The target is a flavodoxin-like domain-containing protein from Methanomicrobiales.

Target sequence: MKSIIIYHSHSGVTRRVAEKIGEELSGDPIEVTPEKEYSSLMVVPKGCFRAMKGLADKVRPEKIDVTGYDMVIIASPVWAGKPTPVINGAIESLTGCQGKKSYGILTCKSAQSGNEALVPFIARMKEKGLVISNTAVLDRNTSTDNAAIDTIVADIKSAWNNL

Starting binder: VSPAMLASARAIIEDYFKKLDEAGPESEEVDAIHEQLLKELIKEFNGKEDDLVADLEDVYMGN

A model of the two together, with the target as the first chain:
């Protein structure tokens, strides 16, 4: 299975999760960043407002071609109960993704906020043409728990093997 | 920051959200509204910006 792990990380928590999954799958982790950087003082008000509105940032890399991958893994933190504008932009930048198998991962402070954010996260992935095998929410406790991450990796492998 | 300062910052940010909602996210006024908020936060929280950011991130962001 050839996998790509497309992620946005602000504090480094999502990066750690994405890099560990990439290591365990021998996949390709790709960090996405906003083209116009948020200032530290404005990241909460501007970033959270944009997240609440479901807006998508222009991102770097500007396009991500997934034609050569079997599994597209997308990971994001949760801002104000929503996926980040950065990961929204990453999904919009995908090419070669129609009908591709995918897996969605959200990192959050609480499982409640992660479960709420899954709704628009899944909707955007589906609108882009991804076939979502499963999703996972990692809260404050489970996002640093290697056993929880190993369970996600096993679920990704199972979803691929049981096509 | 203190609980009172955090409550004040949240009130300022919530008013900013209302202004952006009224203007619309694609409005030509959006840049001016961002600039007004930045000036207000600098004025009210000078010397405490890093602590304020950390506390706001804890309130509004998952990680």
């Amino acid at each position: 299975m050839k996998s790509i792990i497309i992620y946005h990380s602000h504090s480094g928590v999502t990066r750690r999760v994405a890099e560990k999954i990439g290591e365990e799958l021998s996949g390709d982790p790709i960090e996405v960043t906003p083209e116009k950087e948020y200032s530290s003082l404005m990241v909460v008000p501007k970033g959270c407002f944009r997240a609440m509105k479901g807006l998508a940032d222009k991102v770097r890399p500007e396009k991500i071609d997934v034609t050569g991958y079997d599994m597209v893994i997308i990971a994001s933190p949760v801002w104000a109960g929503k996926p980040t504008p950065v990961i929204n932009g990453a999904i919009e930048s995908l090419t070669g993704c129609q009908g591709k198998k995918s897996y969605g991962i959200l990192t959050c402070k609480s499982a409640q906020s992660g479960n709420e954010a899954l709704v628009p996260f899944i909707a955007r992935m589906k609108e882009k043409g991804l076939v979502i095998s499963n999703t996972a929410v990692l809260d404050r406790n489970t996002s640093t728990d290697n056993a929880a991450i190993d369970t996600i990796v096993a679920d990704i492998k199972s979803a691929w093997n049981n096509l | 920051v203190s609980p009172a300062m955090l409550a004040s910052a949240r009130a300022i940010i919530e008013d900013y959200f209302k202004k952006l909602d009224e203007a619309g996210p694609e409005s030509e006024e959006v840049d001016a509204i961002h600039e007004q908020l930045l000036k207000e936060l600098i004025k009210e929280f000078n010397g405490k910006e890093d602590d304020l950011v950390a506390d706001l991130e804890d309130v509004y962001m998952g990680n």

Every structure and every effect on binding described here comes from computation, not experiment.

## Glutamine at 61

Q: What does M61Q do in the binder's tail?

A: The candidate is predicted to bind more weakly, so the parent (the best design so far) stays. M61 nestles against the target's V43, V44, C48 and W79, whereas the mutant cannot be placed reliably. Polar glutamine is probably a poor cover for this hydrophobic patch.

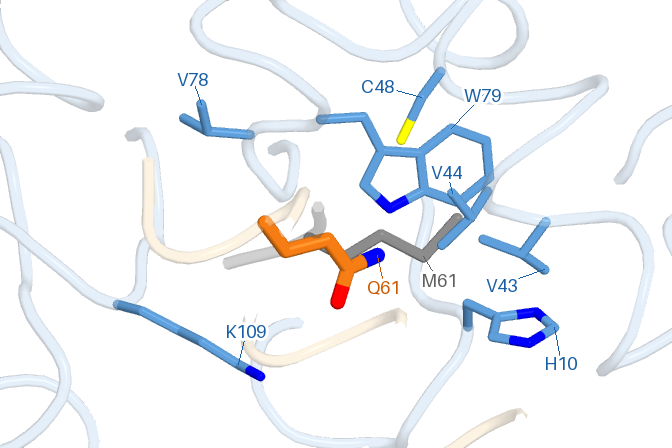
M61Q near the target's V43, V44, C48 and W79, with the old side chain gray, the new one orange and target residues blue. Each close-up shows one of several predicted models, with close polar atoms joined by dashes; the text counts only contacts that most of the models share.

## Glutamate at 60

Q: How does Y60E, at the end of helix 3, fare?

A: The modelled interaction gets much weaker, and the mutation is dropped. Y60 rests on the target's V44 and forms a backbone hydrogen bond with A80. With glutamate, no dependable binding mode emerges, perhaps because a charge replaces a ring against a nonpolar surface.

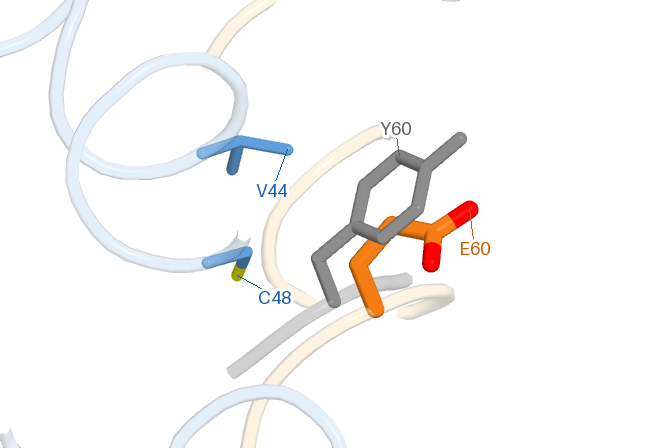
Y60E beside the target's V44 and C48.

## Glutamine at 21

Q: What happens with D21Q in helix 1?

A: The predicted effect is negative, so aspartate stays. D21 forms a salt bridge with the target's K53, while neutral glutamine only grazes K53 and F49. The lost charge pairing is the likely cost.

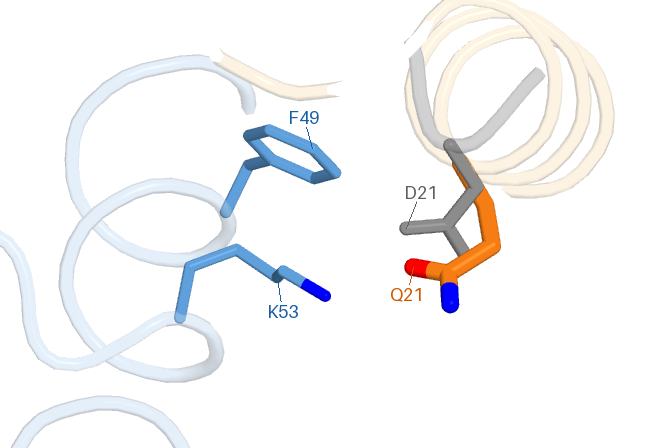
D21Q with the target's F49 and K53.

## Aspartate at 49

Q: Does the conservative swap E49D in helix 3 matter?

A: Yes, the candidate is predicted to bind more weakly and is set aside. Both acids lie against the target's L41, so the contacts offer no clear explanation. Aspartate's shorter reach or lower helix propensity may contribute.

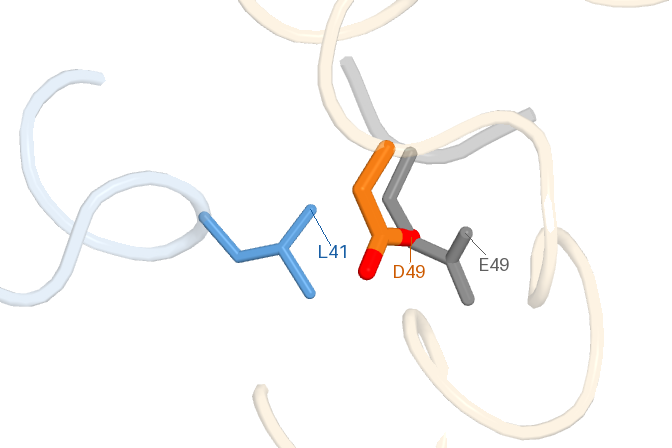
E49D next to the target's L41.

## Tryptophan at 61

Q: What about M61W in the tail?

A: The modelled interaction is essentially unchanged, and methionine stays. Tryptophan still covers the target's V43, V44 and W79, trading C48 for H10. Elsewhere, the binder's Y16 reaches the target's M42, but its V53 leaves S40 and its E57 loses a hydrogen bond to H10. The patch seems to accept a larger hydrophobic group without rewarding it.

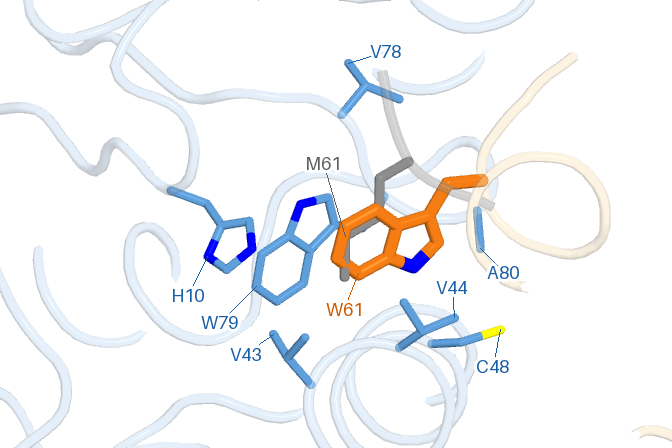
M61W among the target's H10, V43, V44, C48 and W79.

## Alanine at 57

Q: What follows from E57A in helix 3?

A: The predicted effect is negative, and the parent stands. E57 hydrogen-bonds to the target's H10 and leans on V44. Alanine cannot make that bond and scarcely reaches V44, losses that apparently outweigh a new contact between the binder's P25 and the target's L55.

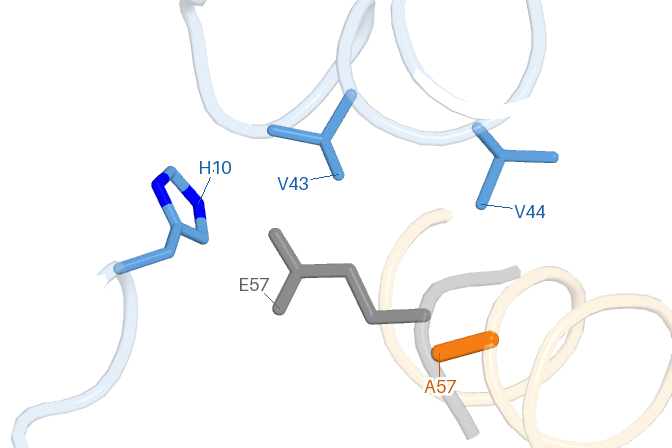
E57A with the target's H10, V43 and V44.

## Positions 20, 37 and 49

Q: What does L20Y/L37I/E49I, one mutation in each helix, do?

A: This candidate is predicted to bind far more weakly and is discarded. In the parent, L20 meets the target's F49, L37 meets M42 and P45, and E49 meets the target's L41. The triple mutant has no convincing placement, and the loss cannot be pinned on any one mutation.

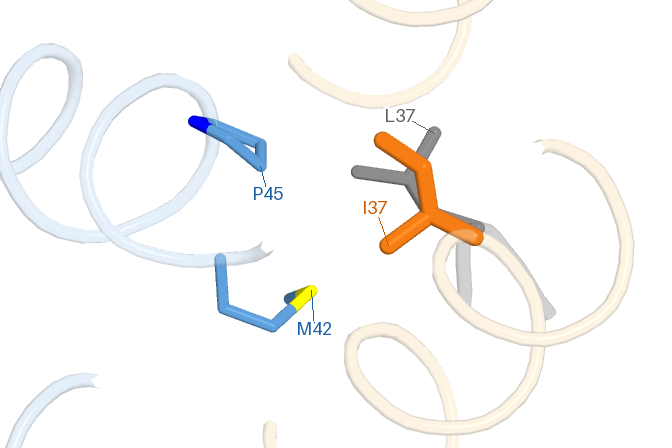
L37I, one of the three mutations, near the target's M42 and P45.

## Alanine at 60

Q: How does Y60A fare at the end of helix 3?

A: The predicted effect is strongly negative, so tyrosine stays. Again the complex cannot be modelled with confidence. Alanine adds no charge, which suggests that losing the ring on the target's V44 is damaging enough. Tyrosine may also help position the backbone for its bond to A80.

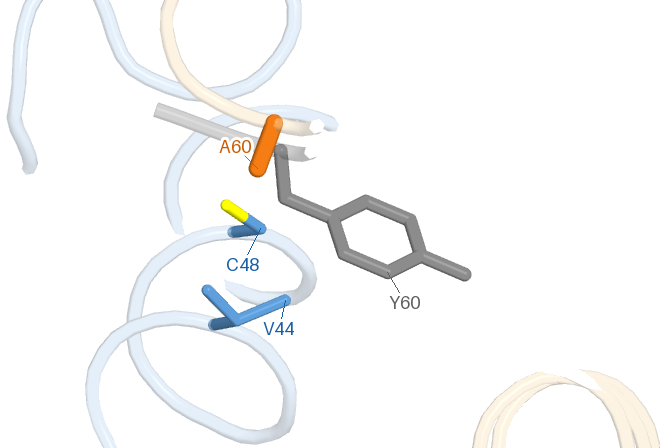
Y60A beside the target's V44 and C48.

## Tryptophan at 17

Q: What comes of F17W in helix 1?

A: The modelled interaction gets much stronger, and this candidate becomes the parent. Tryptophan keeps phenylalanine's contacts with the target's P45, F49 and M52, extends to C48, and hydrogen-bonds to the backbone of P45. The indole probably suits this site because it offers both a broad nonpolar face and an NH donor.

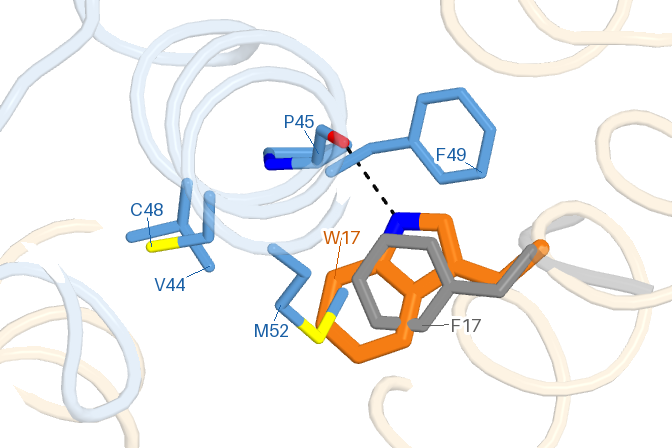
F17W against the target's P45, C48, F49 and M52.

## Glycine at 25

Q: Does P25G, in the loop after helix 1, change anything?

A: Predicted binding stays about level, so proline is retained. P25 touches the target's F49 and K53, while glycine makes no lasting contact. Meanwhile the binder's E26 gains a salt bridge with the target's R50, and its E57 settles on V44, which may compensate.

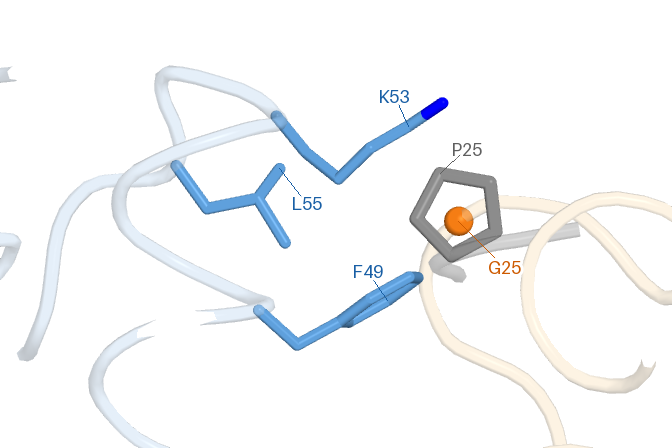
P25G near the target's F49, K53 and L55.

## Phenylalanine at 37

Q: What is the effect of L37F in helix 2?

A: The candidate is predicted to bind more weakly, so leucine remains. Both side chains sit on the target's M42 and P45. However, the binder's H34 loses the target's K46 and its L38 loses the target's L41, even as its Y16 gains P45. The rigid ring may nudge helix 2 out of place.

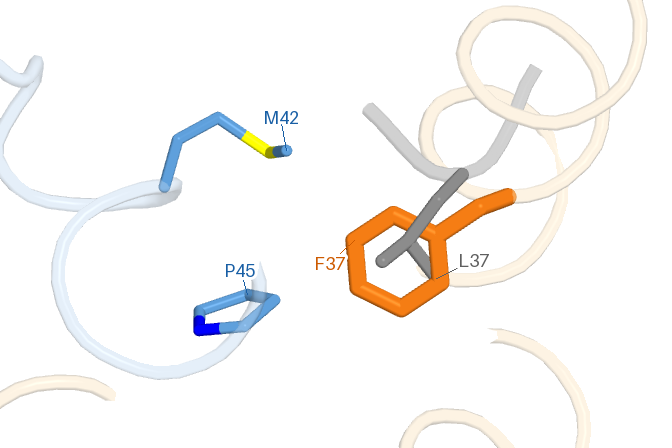
L37F against the target's M42 and P45.

## Positions 34, 61 and 62

Q: How does H34A/M61Q/G62L, in helix 2 and the tail, perform?

A: The predicted effect is positive, and all three mutations enter the parent. G62 only skimmed the target, but L62 takes over the V43, V44, C48 and W79 patch from M61 and also touches H10. Q61 now hydrogen-bonds to the target's S110 and, backbone to backbone, to A80, while the binder's N63 pairs with the backbone of V78. In helix 2, A34 gives up histidine's contact with the target's K46 and only brushes M42.

No mutation can be credited separately. Still, M61Q was unfavorable alone, so a plausible reading is that glutamine fits once leucine covers the patch.

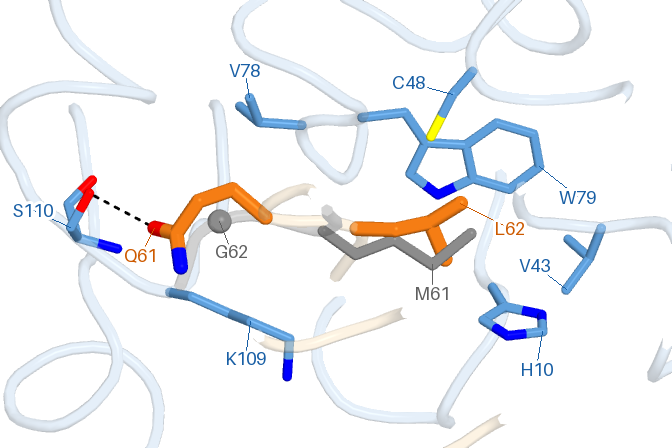
M61Q/G62L among the target's H10, V43, C48, W79 and S110.

## Glutamine at 38

Q: What does L38Q do in helix 2?

A: The predicted effect is neutral, and the mutation is not kept. Glutamine holds on to the target's M42 but loses the target's L41, which the binder's own L41 and I42 now touch. These neighbors may make up the difference.

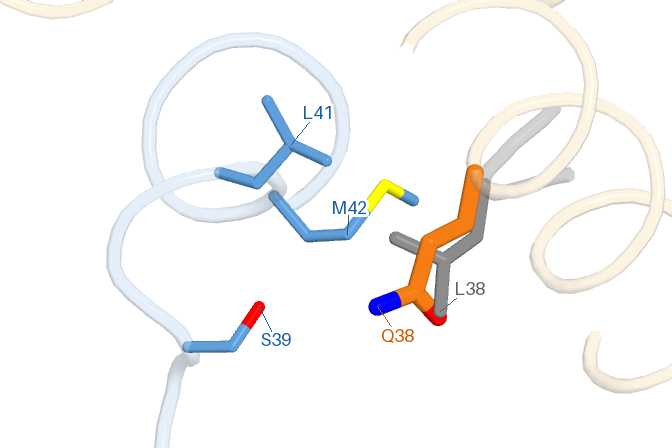
L38Q with the target's S39, L41 and M42.

## Positions 20, 60 and 62

Q: What happens with L20W/Y60M/L62G, spanning helix 1, helix 3 and the tail?

A: The modelled interaction gets far weaker, and the parent stays. No trustworthy arrangement is found. The candidate enlarges the residue facing the target's F49, removes the ring on V44 and strips the leucine from the patch around W79. The latter two changes fit earlier losses, though none is isolated here.

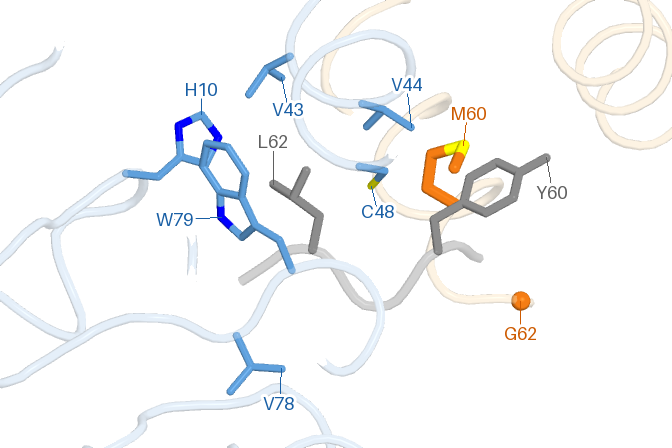
Y60M/L62G, laid onto the parent's pose, near the target's V43, V44, C48 and W79.

## Glutamate at 56

Q: How does L56E in helix 3 turn out?

A: It is predicted to bind much more weakly and is left behind. L56 presses against the target's V44, and the glutamate version has no reliable docked position. Burying a charge there is probably costly, and it may also disturb the binder's own core.

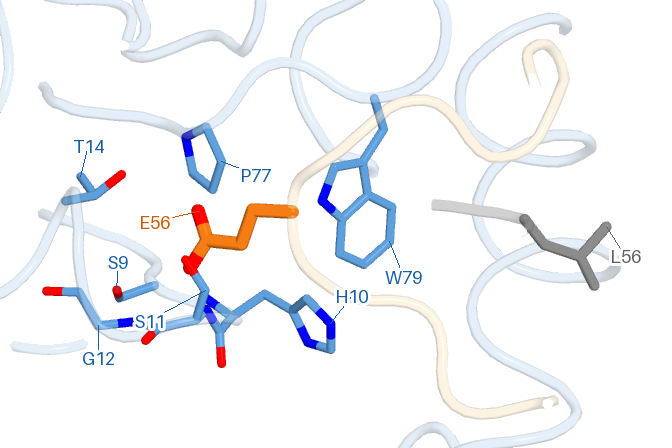
L56E, laid onto the parent's pose, with the target's H10, S11, P77 and W79.

## Positions 16, 34 and 57

Q: What does Y16E/A34L/E57Y bring across the three helices?

A: The predicted effect is strongly negative, so none is adopted. E16 loses tyrosine's contact with the target's P45. L34 gains packing on M42, P45 and K46, and Y57 keeps the hydrogen bond to H10 while adding V43 and V44. Elsewhere, the binder's Q61 loses its backbone bond to the target's A80, and its L37 leaves M42. The cause cannot be singled out, but added contacts evidently do not guarantee a better prediction.

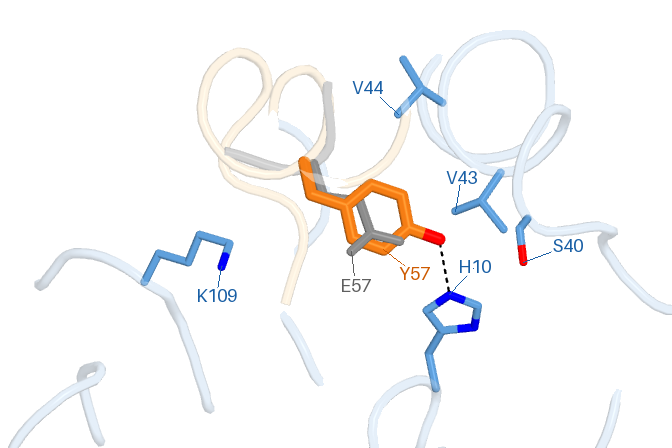
E57Y, one of the three mutations, near the target's H10, V43 and V44.

## Glutamate at 58

Q: Does D58E in helix 3 make a difference?

A: The modelled interaction barely moves, and aspartate stays. D58 forms a salt bridge with the target's K109, whereas the longer glutamate pairs with R140. One charge pair seems about as useful as the other.

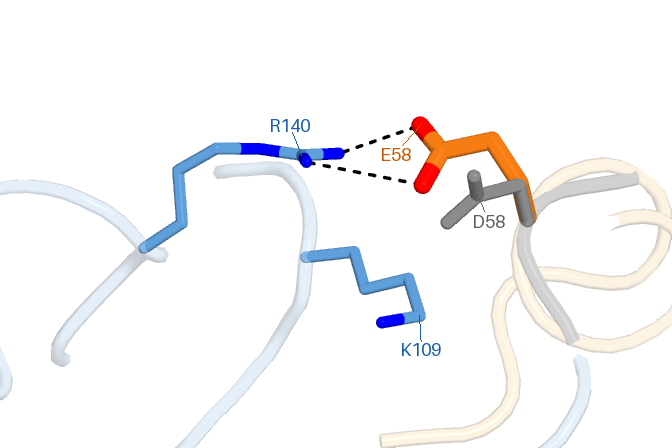
D58E with the target's K109 and R140.

## Methionine at 37

Q: What about L37M in helix 2?

A: The candidate is predicted to bind about as tightly as the parent, which is retained. Methionine keeps the contacts with the target's M42 and P45, and the binder's I42 picks up the target's L41. A flexible chain may fit here more easily than phenylalanine's ring.

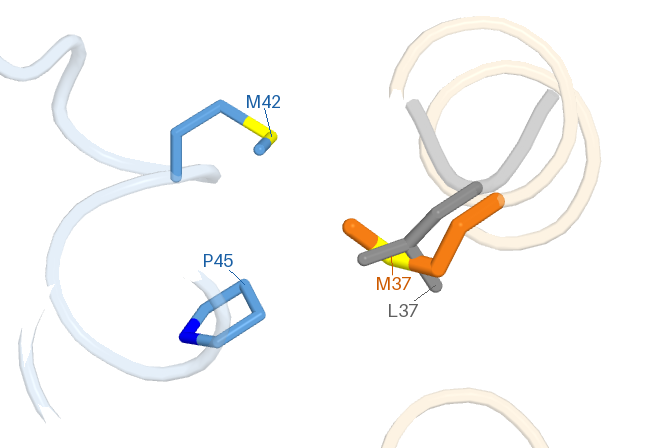
L37M against the target's M42 and P45.

## Glutamine at 20

Q: What results from L20Q in helix 1?

A: The candidate is predicted to bind more tightly and becomes the parent. Glutamine lies on the target's F49 as leucine did, so the visible differences are elsewhere. The binder's Y16 gains the target's M42 and K46, and its E26 forms a salt bridge with K46. Its W17 and L37 stop packing on P45, and L37 also leaves M42. A subtle repositioning may explain the gain.

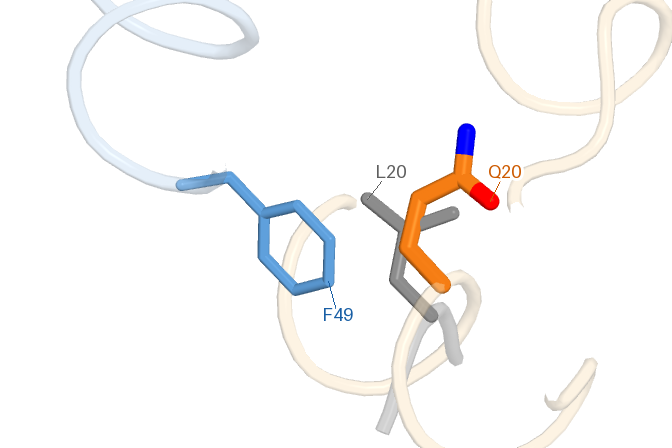
L20Q beside the target's F49.

## What the target wants

The best design carries F17W/L20Q/H34A/M61Q/G62L and is predicted to bind far more tightly than the starting binder, with a confidently modelled interface.

Final binder: VSPAMLASARAIIEDYWKKQDEAGPESEEVDAIAEQLLKELIKEFNGKEDDLVADLEDVYQLN

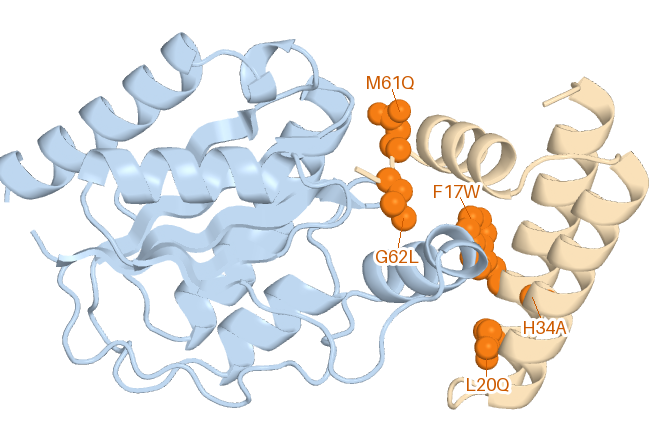
The final complex, with the target pale blue, the binder pale orange and side chains that differ from the start as orange spheres.

The predictions favor hydrophobic cover for the target's helical stretch from L41 to M52. Tryptophan at binder position 17 is the clearest single gain, lying on F49 and M52 and hydrogen-bonding to the backbone of P45. The binder's L56 and Y60 cover the target's V44. The tail appears to need a sizable nonpolar residue on the V43, V44, C48 and W79 patch, supplied from position 61 or 62. With leucine at 62, the binder's Q61 and N63 make hydrogen bonds alongside it.

Around these anchors, the predictions favor polar binder residues: aspartate at 21 for the target's K53, glutamate at 57 for H10, glutamine over leucine at 20, and glutamate over aspartate at 49. There is some latitude at 25, 38 and 58, and position 37 accepts leucine or methionine.

The changes they argue against are an acid at 56 or 60, alanine at 57 or 60, a neutral amide at 21, phenylalanine at 37, and any tail that leaves the patch around the target's W79 without a hydrophobic partner.